# Substitutions in a minibinder against a Salmonella enterica PfkB family carbohydrate kinase

Target sequence: SLLSGVTITDINDAKKAGNIILQSGGKKVIITLGARGFLLCEHARTLYIPAWSAVVKDAAGAGDAFNGALAAALARQADMVAAIQYASAFASLAVEQVGASSMPQHLQVLHRMRTQSNKVININ

Starting binder: MPNFSEQPVIVVREEPGGIILLTIKVTLPDGSVEEFDFRVDQDKGEVESKGPSSLEIARHLLQ

Co-folded model of the target and the binder:
């Protein structure tokens, strides 16, 4: 990513980028890795959080879906890992629908989350 | 869909009183960085965002 001055071609590059950004400030940094998922970079640990699989019909608004769902989950006091997982599952459903008027419902998100055993991995 | 020459990054800051600030940073094709923010109030269960232009640009770039 150009944001860190490091080209992100694999997870090790993303970890380096997140580390650089943390040195600029902030408590945590989330690096999006597209279909592969996310890194959550914290001062003491870096976690890889896999995305849910999706059959993409309409990717427009996927970022807004993730960001909105992330903020909403945090507003409901989810911890950061749970919030990222919820937002990822929400976005995975959103991209399988055509048009912005067909937003996934909460119960659909919970169901999606149970269909894959997404293992969070510490990559320190 | 994802063309990761413009990969978004989210910087999280935590403040007293259950406030979480999210700064989403998107690198545009010309190398400039657009930012937009969410303010999350965990005690009230509320979310605010004040960056409509930056948010719209991020939406167009995150296809």
């Amino acid at each position: 990513s150009l944001l860190s001055g490091v080209t992100i071609t694999d997870i090790n590059d993303a970890k380096k980028a997140g580390n650089i950004i943390l040195q600029s400030g902030g408590k945590k940094v989330i690096i999006t890795l597209g279909a592969r998922g996310f890194l959550l970079c914290e001062h003491a640990r870096t976690l890889y959080i896999p995305a849910w699989s999706a059959v993409v019909k309409d990717a427009a608004g996927a970022g807004d879906a993730f960001n909105g769902a992330l903020a909403a989950a945090l507003a409901r006091q989810a911890d950061m890992v749970a919030a990222i997982q919820y937002a990822s599952a929400f976005a995975s459903l959103a991209v399988e629908q055509v048009g912005a008027s067909s937003m996934p419902q909460h119960l659909q998100v919970l169901h999606r989350m149970r269909t894959q055993s997404n293992k969070v991995i510490n990559i320190n | 869909m994802p063309n990761f020459s413009e990969q978004p990054v989210i910087v999280v800051r935590e403040e007293p009183g259950g406030i979480i600030l999210l700064t989403i940073k998107v690198t545009l094709p010309d190398g400039s960085v657009e930012e937009f923010d969410f303010r999350v109030d965990q005690d009230k269960g509320e979310v605010e965002s004040k960056g409509p232009s930056s948010l719209e640009i991020a939406r167009h770039l995150l296809q």

All structures and binding outcomes here were computed, and none was measured.

## Design 1: P2->I

Under P2->I, the predicted interface became neither stronger nor weaker. Proline in the binder's N-terminal loop had no consistent contact, and isoleucine only grazed target A62, probably burying too little surface to matter. Binder K25 and T27 also lost touch with target L3 and L2. The starting binder remained the incumbent.

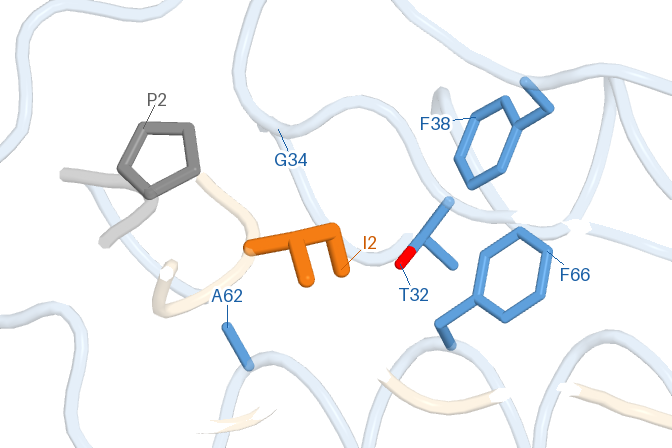
P2->I near target A62 and F66, with the old binder overlaid on the new pose, the old side chain gray, the new one orange and target residues blue. In every panel, a dashed line is a polar contact in that particular model; the text goes by what most predictions agree on, which may be fewer bonds.

## Design 2: E56->R and H60->Y

With E56->R and H60->Y introduced, the prediction was tighter binding. Neither of these positions in the binder's helix had made steady contact before. Now R56 lay against target M103, while Y60 packed on the same methionine and hydrogen-bonded to the backbone of M103 and P104.

Arginine's long aliphatic stem and tyrosine's ring both suit a methionine, and tyrosine adds a hydroxyl at the end of a long reach. The pair plausibly anchored the helix to this target loop, though their contributions could not be separated. Elsewhere, binder F4 picked up target A62, and contacts with target L2 and L3 fell away. Both substitutions were carried forward.

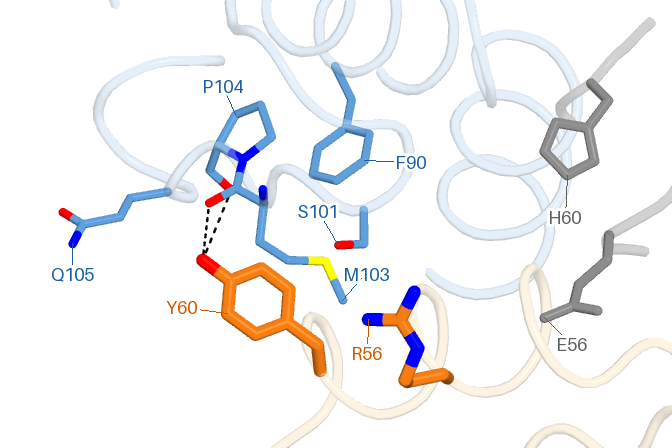
E56->R and H60->Y beside target S101, M103 and P104, with the old binder overlaid on the new pose.

## Design 3: V40->L and Q63->Y

Following V40->L and Q63->Y, the target was predicted to be bound worse than by the incumbent. In the binder's third strand, V40 had sat against A71, L74 and A75 of a target helix, and leucine lost A75. At the binder's C-terminus, tyrosine gave up glutamine's faint contact with target R76. Binder I20 also came off target L74, and binder F38 off target N67.

A longer side chain may have fitted poorly between the sheet and those small alanines, but neither substitution was tested alone. Both were dropped.

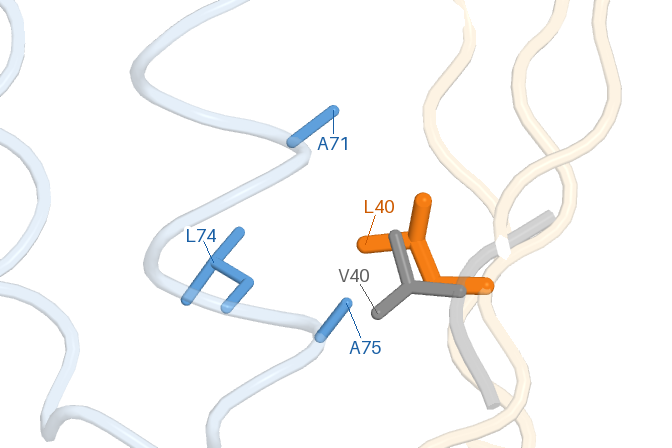
V40->L against target A71, L74 and A75.

## Design 4: M1->S

For M1->S, modelled binding was flat. Neither methionine nor serine held on to the target from the binder's first position, so there was apparently little to lose. Binder Q7 gained packing on target T32, and the incumbent stayed.

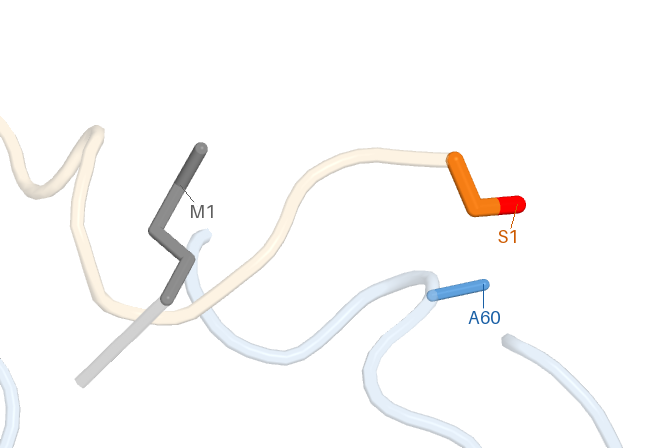
M1->S with target A60, the old binder overlaid on the new pose.

## Design 5: P8->L

P8->L gave a predicted gain in affinity. Position 8 lies in the binder's first strand, which pairs with a target strand. Proline and leucine both packed on target T32 and made the same kinds of backbone hydrogen bond to it, so the local contacts did not explain the gain. Proline lacks an amide hydrogen and fits strands poorly, and leucine may have let the paired strand sit more comfortably.

Farther away, binder E14 formed a salt bridge with target K27, binder S54 bonded to the backbone of target D64, and binder F38 left target N67. L8 joined R56 and Y60 in the new incumbent.

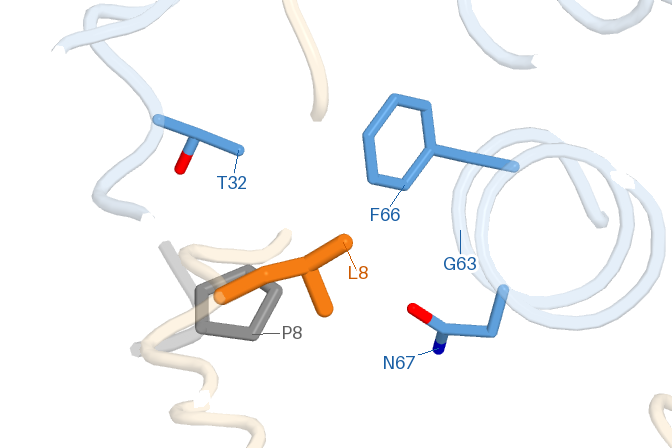
P8->L beside target T32, G63, F66 and N67.

## Design 6: P2->I

On the new incumbent, P2->I left the computed interface about as strong as before. Here proline had rested on target V56, and isoleucine moved to the target helix bearing A91, S92 and V95. Binder M1 gained contacts with target A35 and A54, and binder F4 with target F66. The terminus seemed to trade one resting place for a comparable one, and P2 stayed.

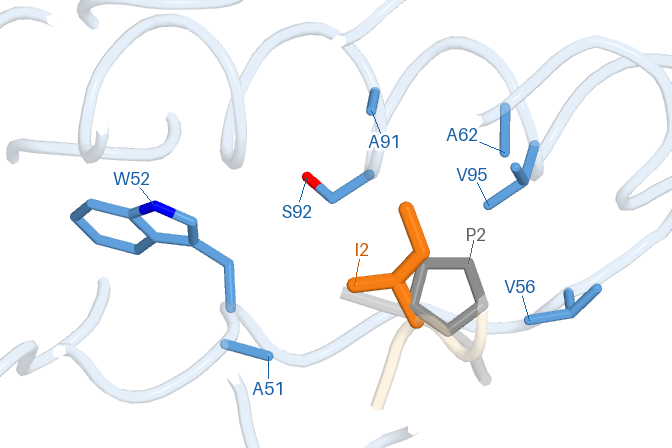
P2->I among target V56, A91, S92 and V95.

## Design 7: Q7->E and Q42->T

When Q7->E and Q42->T went in, predicted binding held steady. Q7, in the binder's first strand, had packed on target T7 and I8 and bonded to the backbone of I8 and T32. Glutamate, which lacks the amide's hydrogen-bond donor, merely brushed T32.

In a binder loop, the shorter T42 lost glutamine's bond to the target L74 backbone and its packing on Q77, keeping its own backbone bond to Q77. These polar contacts may have been worth little more than bonds to water. Neither substitution was kept.

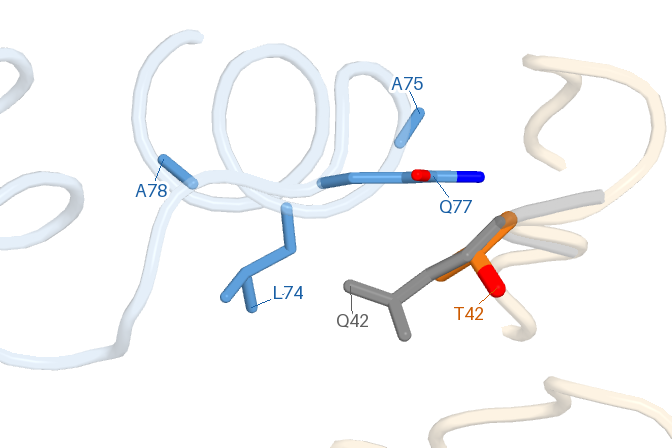
Q42->T near target L74, A75 and Q77.

## Design 8: G45->R and S53->R

After G45->R and S53->R, the model had the target bound about as well as by the incumbent. G45, in the binder's fourth strand, had skimmed target A75, whereas arginine packed on target R76 and brought like charges together. In the binder's helix, R53 kept serine's packing on target D64 and added a salt bridge to it. Binder R56 lost its hydrogen bond to target S101.

Attraction and repulsion may have cancelled, or both may have been weak. The incumbent was unchanged.

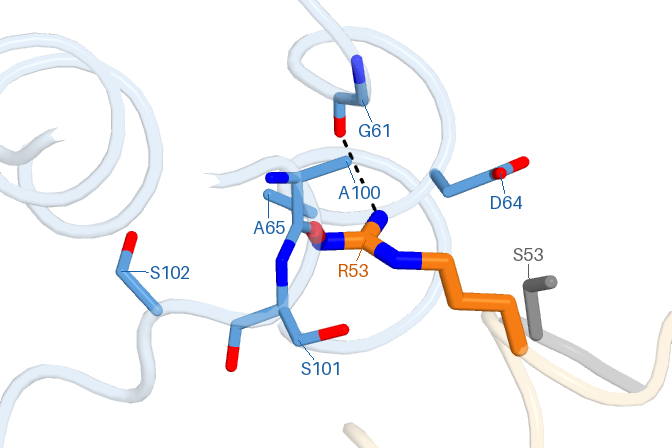
S53->R near target D64, A65 and S101.

## Design 9: M1->S

Modelled binding was again flat for M1->S. This time methionine had contacts to give up: packing on target F38 and a main-chain bond with target W52. Serine only skimmed target G34, A35 and A51. Binder Q7 gained a hydrogen bond to target T32, while binder S54 lost its bond to the target D64 backbone. The result suggested that the terminus was a weak anchor, and M1 remained.

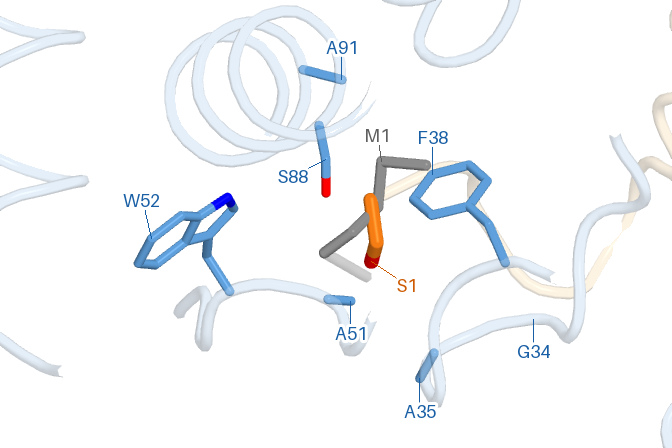
M1->S near target G34, A35, F38, A51 and W52.

## Design 10: Q42->T

Q42->T alone came out at parity in predicted affinity. Threonine again kept only the backbone bond to target Q77, without glutamine's packing there or its reach to target L74. Binder P2 and F4 gained contacts with target S92 and F66, respectively. Glutamine's side chain therefore looked dispensable, though with no gain from replacing it, Q42 stayed.

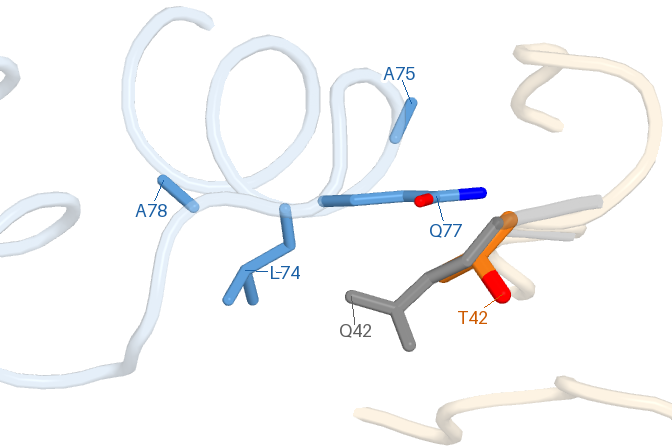
Q42->T beside target L74, Q77 and A78.

## Design 11: F4->A

With F4->A, the modelled interface neither strengthened nor weakened. The phenylalanine in the binder's N-terminal loop had covered target T32, A62 and G63, while alanine only grazed G34. Losing a ring is often costly, but binder M1 now packed on target G63 and made main-chain bonds with G34 and A35, which may have compensated. The substitution was not adopted.

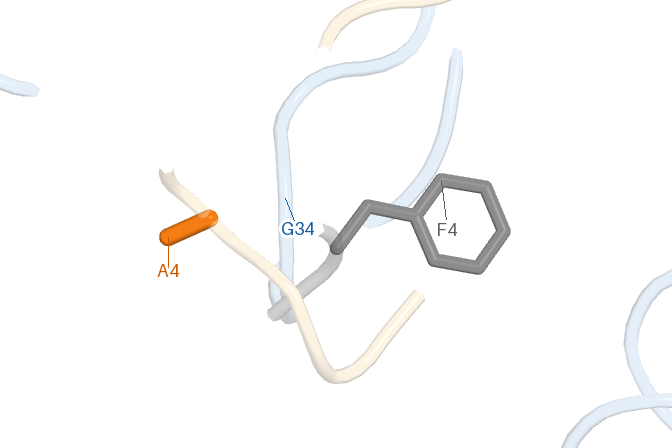
F4->A with target G34, the old binder overlaid on the new pose.

## Design 12: Q7->L and L62->E

Introducing Q7->L and L62->E led to looser predicted binding. L7 lost glutamine's packing and hydrogen bonds, and just brushed target I31 and T32. At the end of the binder's helix, L62 had packed on target A72, A75 and R76. Glutamate scarcely reached R76 and formed no salt bridge. Binder E14 also switched its salt bridge from target K27 to K28.

Design 7 had tolerated losing Q7's contacts, so the likelier cause was replacing a leucine with a charge on an alanine-rich surface. No design isolated that effect, and both substitutions were discarded.

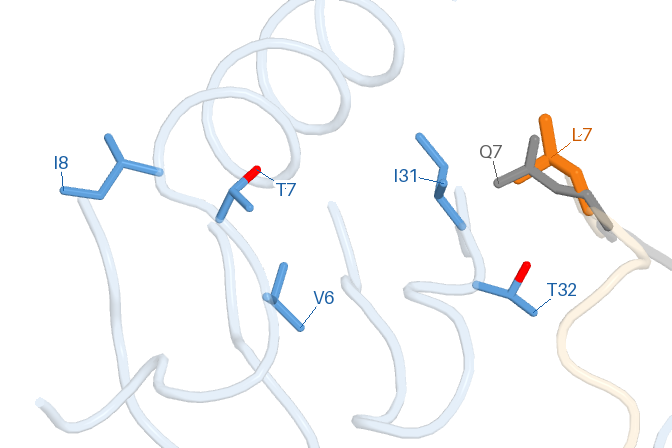
Q7->L near target T7, I8, I31 and T32.

## Design 13: V12->T

Following V12->T, the target was expected to be held about as well as by the incumbent. In the binder's first strand, threonine preserved valine's main-chain pairing with target K27 and K28 and its packing on K28. It lost target M80 but added a hydrogen bond to the K28 backbone, and binder E14 lost its salt bridge to target K27. Both side chains are beta-branched and suit strands, which probably made the exchange easy. V12 was retained.

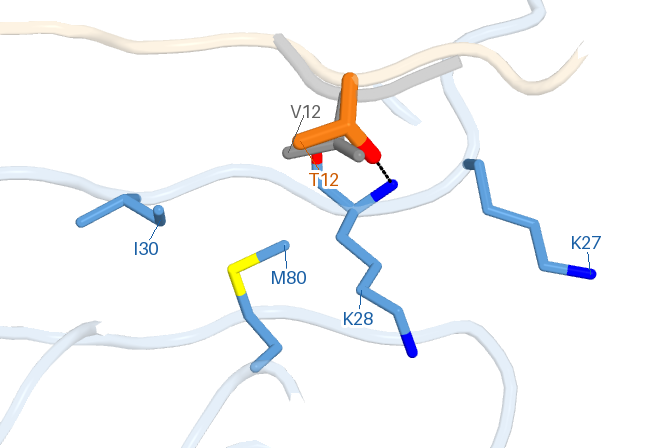
V12->T beside target K27, K28, I30 and M80.

## Design 14: P2->I and G45->R

For P2->I with G45->R, computed binding was level. Binder position 2 again left target V56 for A91 and S92, and R45 replaced glycine's slight contact with target A75 by a positive charge near target R76. Binder E14 lost its bridge to target K27, and binder R56 its bond to target S101.

With no R53 to offset it, the like-charge pairing still showed no clear cost, suggesting that the repulsion was mild. The incumbent stayed.

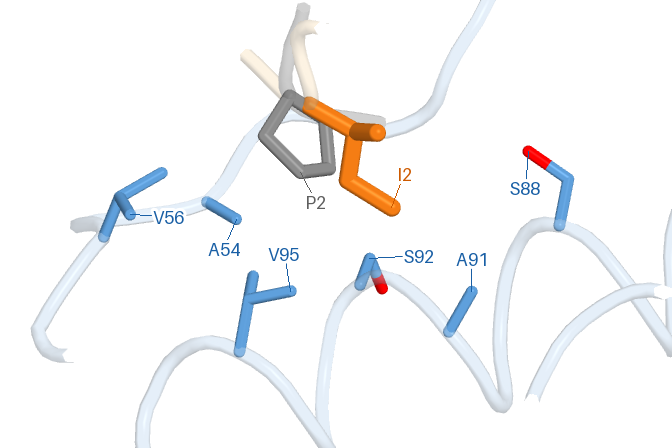
P2->I near target V56, A91, S92 and V95.

## Design 15: M1->S and F4->A

Combining M1->S and F4->A produced no clear change in predicted affinity. Neither new residue contacted the target steadily, so methionine's hold on target F38 and W52 and phenylalanine's on target T32, A62 and G63 were all gone. Compensation by M1 was thus unnecessary for tolerating A4, and the binder's N-terminal loop seemed to contribute little.

The links from binder E14 to target K27 and from binder S54 to the target D64 backbone also vanished, arguing against their explaining the predicted gain in design 5. Neither substitution was kept.

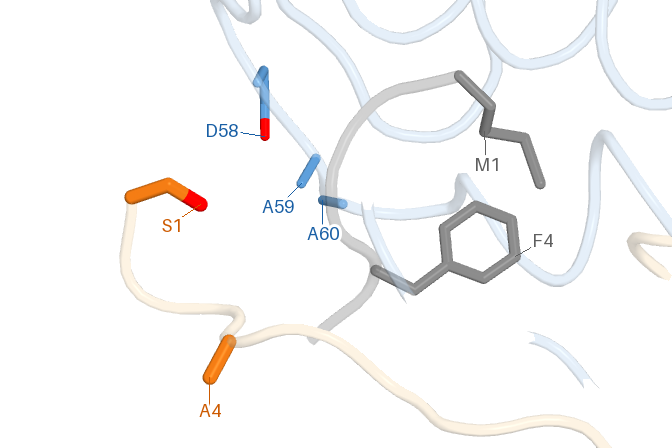
M1->S and F4->A with target D58, A59 and A60, the old binder overlaid on the new pose.

## Design 16: M1->K and L61->I

Under M1->K and L61->I, the predicted interface kept roughly its strength. Lysine lost the terminal methionine's contacts with target F38 and W52. In the binder's helix, isoleucine matched leucine, packing on target A69, A72 and F90 and keeping the backbone bond to R76, although binder Y60 slipped off target P104. This nonpolar site apparently accepted either isomer. The incumbent stood.

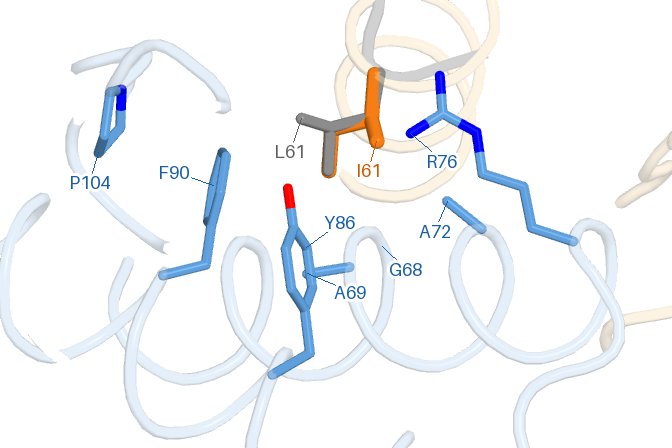
L61->I against target A69, A72, R76 and F90.

## Design 17: L8->W and R13->H

With L8->W and R13->H, both in the binder's first strand, predicted binding fell. Tryptophan kept leucine's contacts with target T32 and extended to G63 and F66. Histidine packed on target G26, where arginine had only grazed G25 and G26. Binder E14 switched from target K27 to K28, and binder R56 lost its bond to target S101.

The added packing left the loss unexplained. The bulky indole may have crowded the strand pairing, or losing arginine may have mattered, but the two were never separated. Both substitutions were dropped.

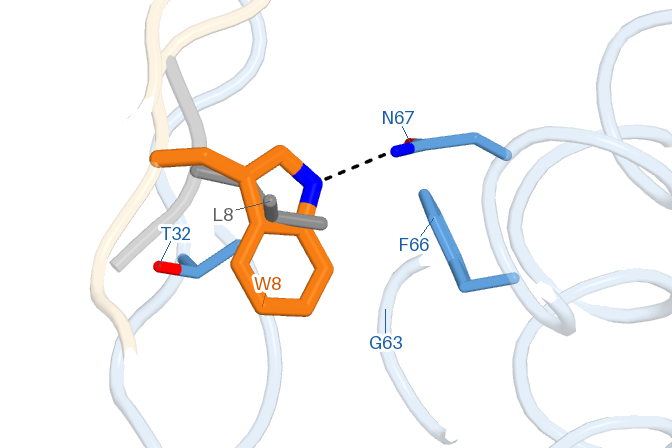
L8->W among target T32, G63, F66 and N67.

## The best design and what the target wants

Design 5, carrying P8->L, E56->R and H60->Y, was the best overall. It was predicted to bind better than the start, with a confidently modelled interface.

Final binder: MPNFSEQLVIVVREEPGGIILLTIKVTLPDGSVEEFDFRVDQDKGEVESKGPSSLRIARYLLQ

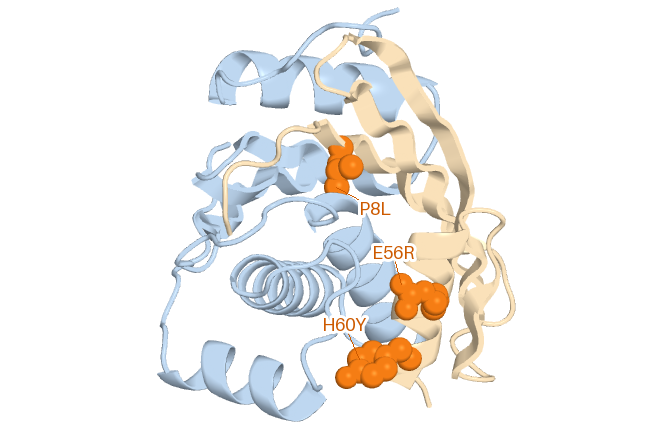
The final complex, with the target pale blue, the binder pale orange and side chains that differ from the start as orange spheres.

The predictions favored a binder strand paired with the target through positions 8, 10 and 12, which met target T32, I30 and K27/K28, respectively. Leucine did better than proline at 8, and valine or threonine served at 12. Hydrophobic binder residues I20, L22, F38, V40 and V47 covered the target helix around A71, L74 and A75, though only V40 among them was varied.

On the binder's helix, the predictions favored R56 and Y60 together against the target's M103 loop, and leucine or isoleucine at 61 against target A69, A72 and F90. Binder I57 and L62 extended this hydrophobic face.

The combinations to avoid, on these predictions, were V40->L with Q63->Y, Q7->L with L62->E, and L8->W with R13->H. They suggested caution with extra bulk where binder strands meet the target, and with charge on the helix's nonpolar face. Remodelling the N-terminal loop, shortening Q42 or adding arginines at 45 and 53 changed contacts without clearly changing predicted affinity.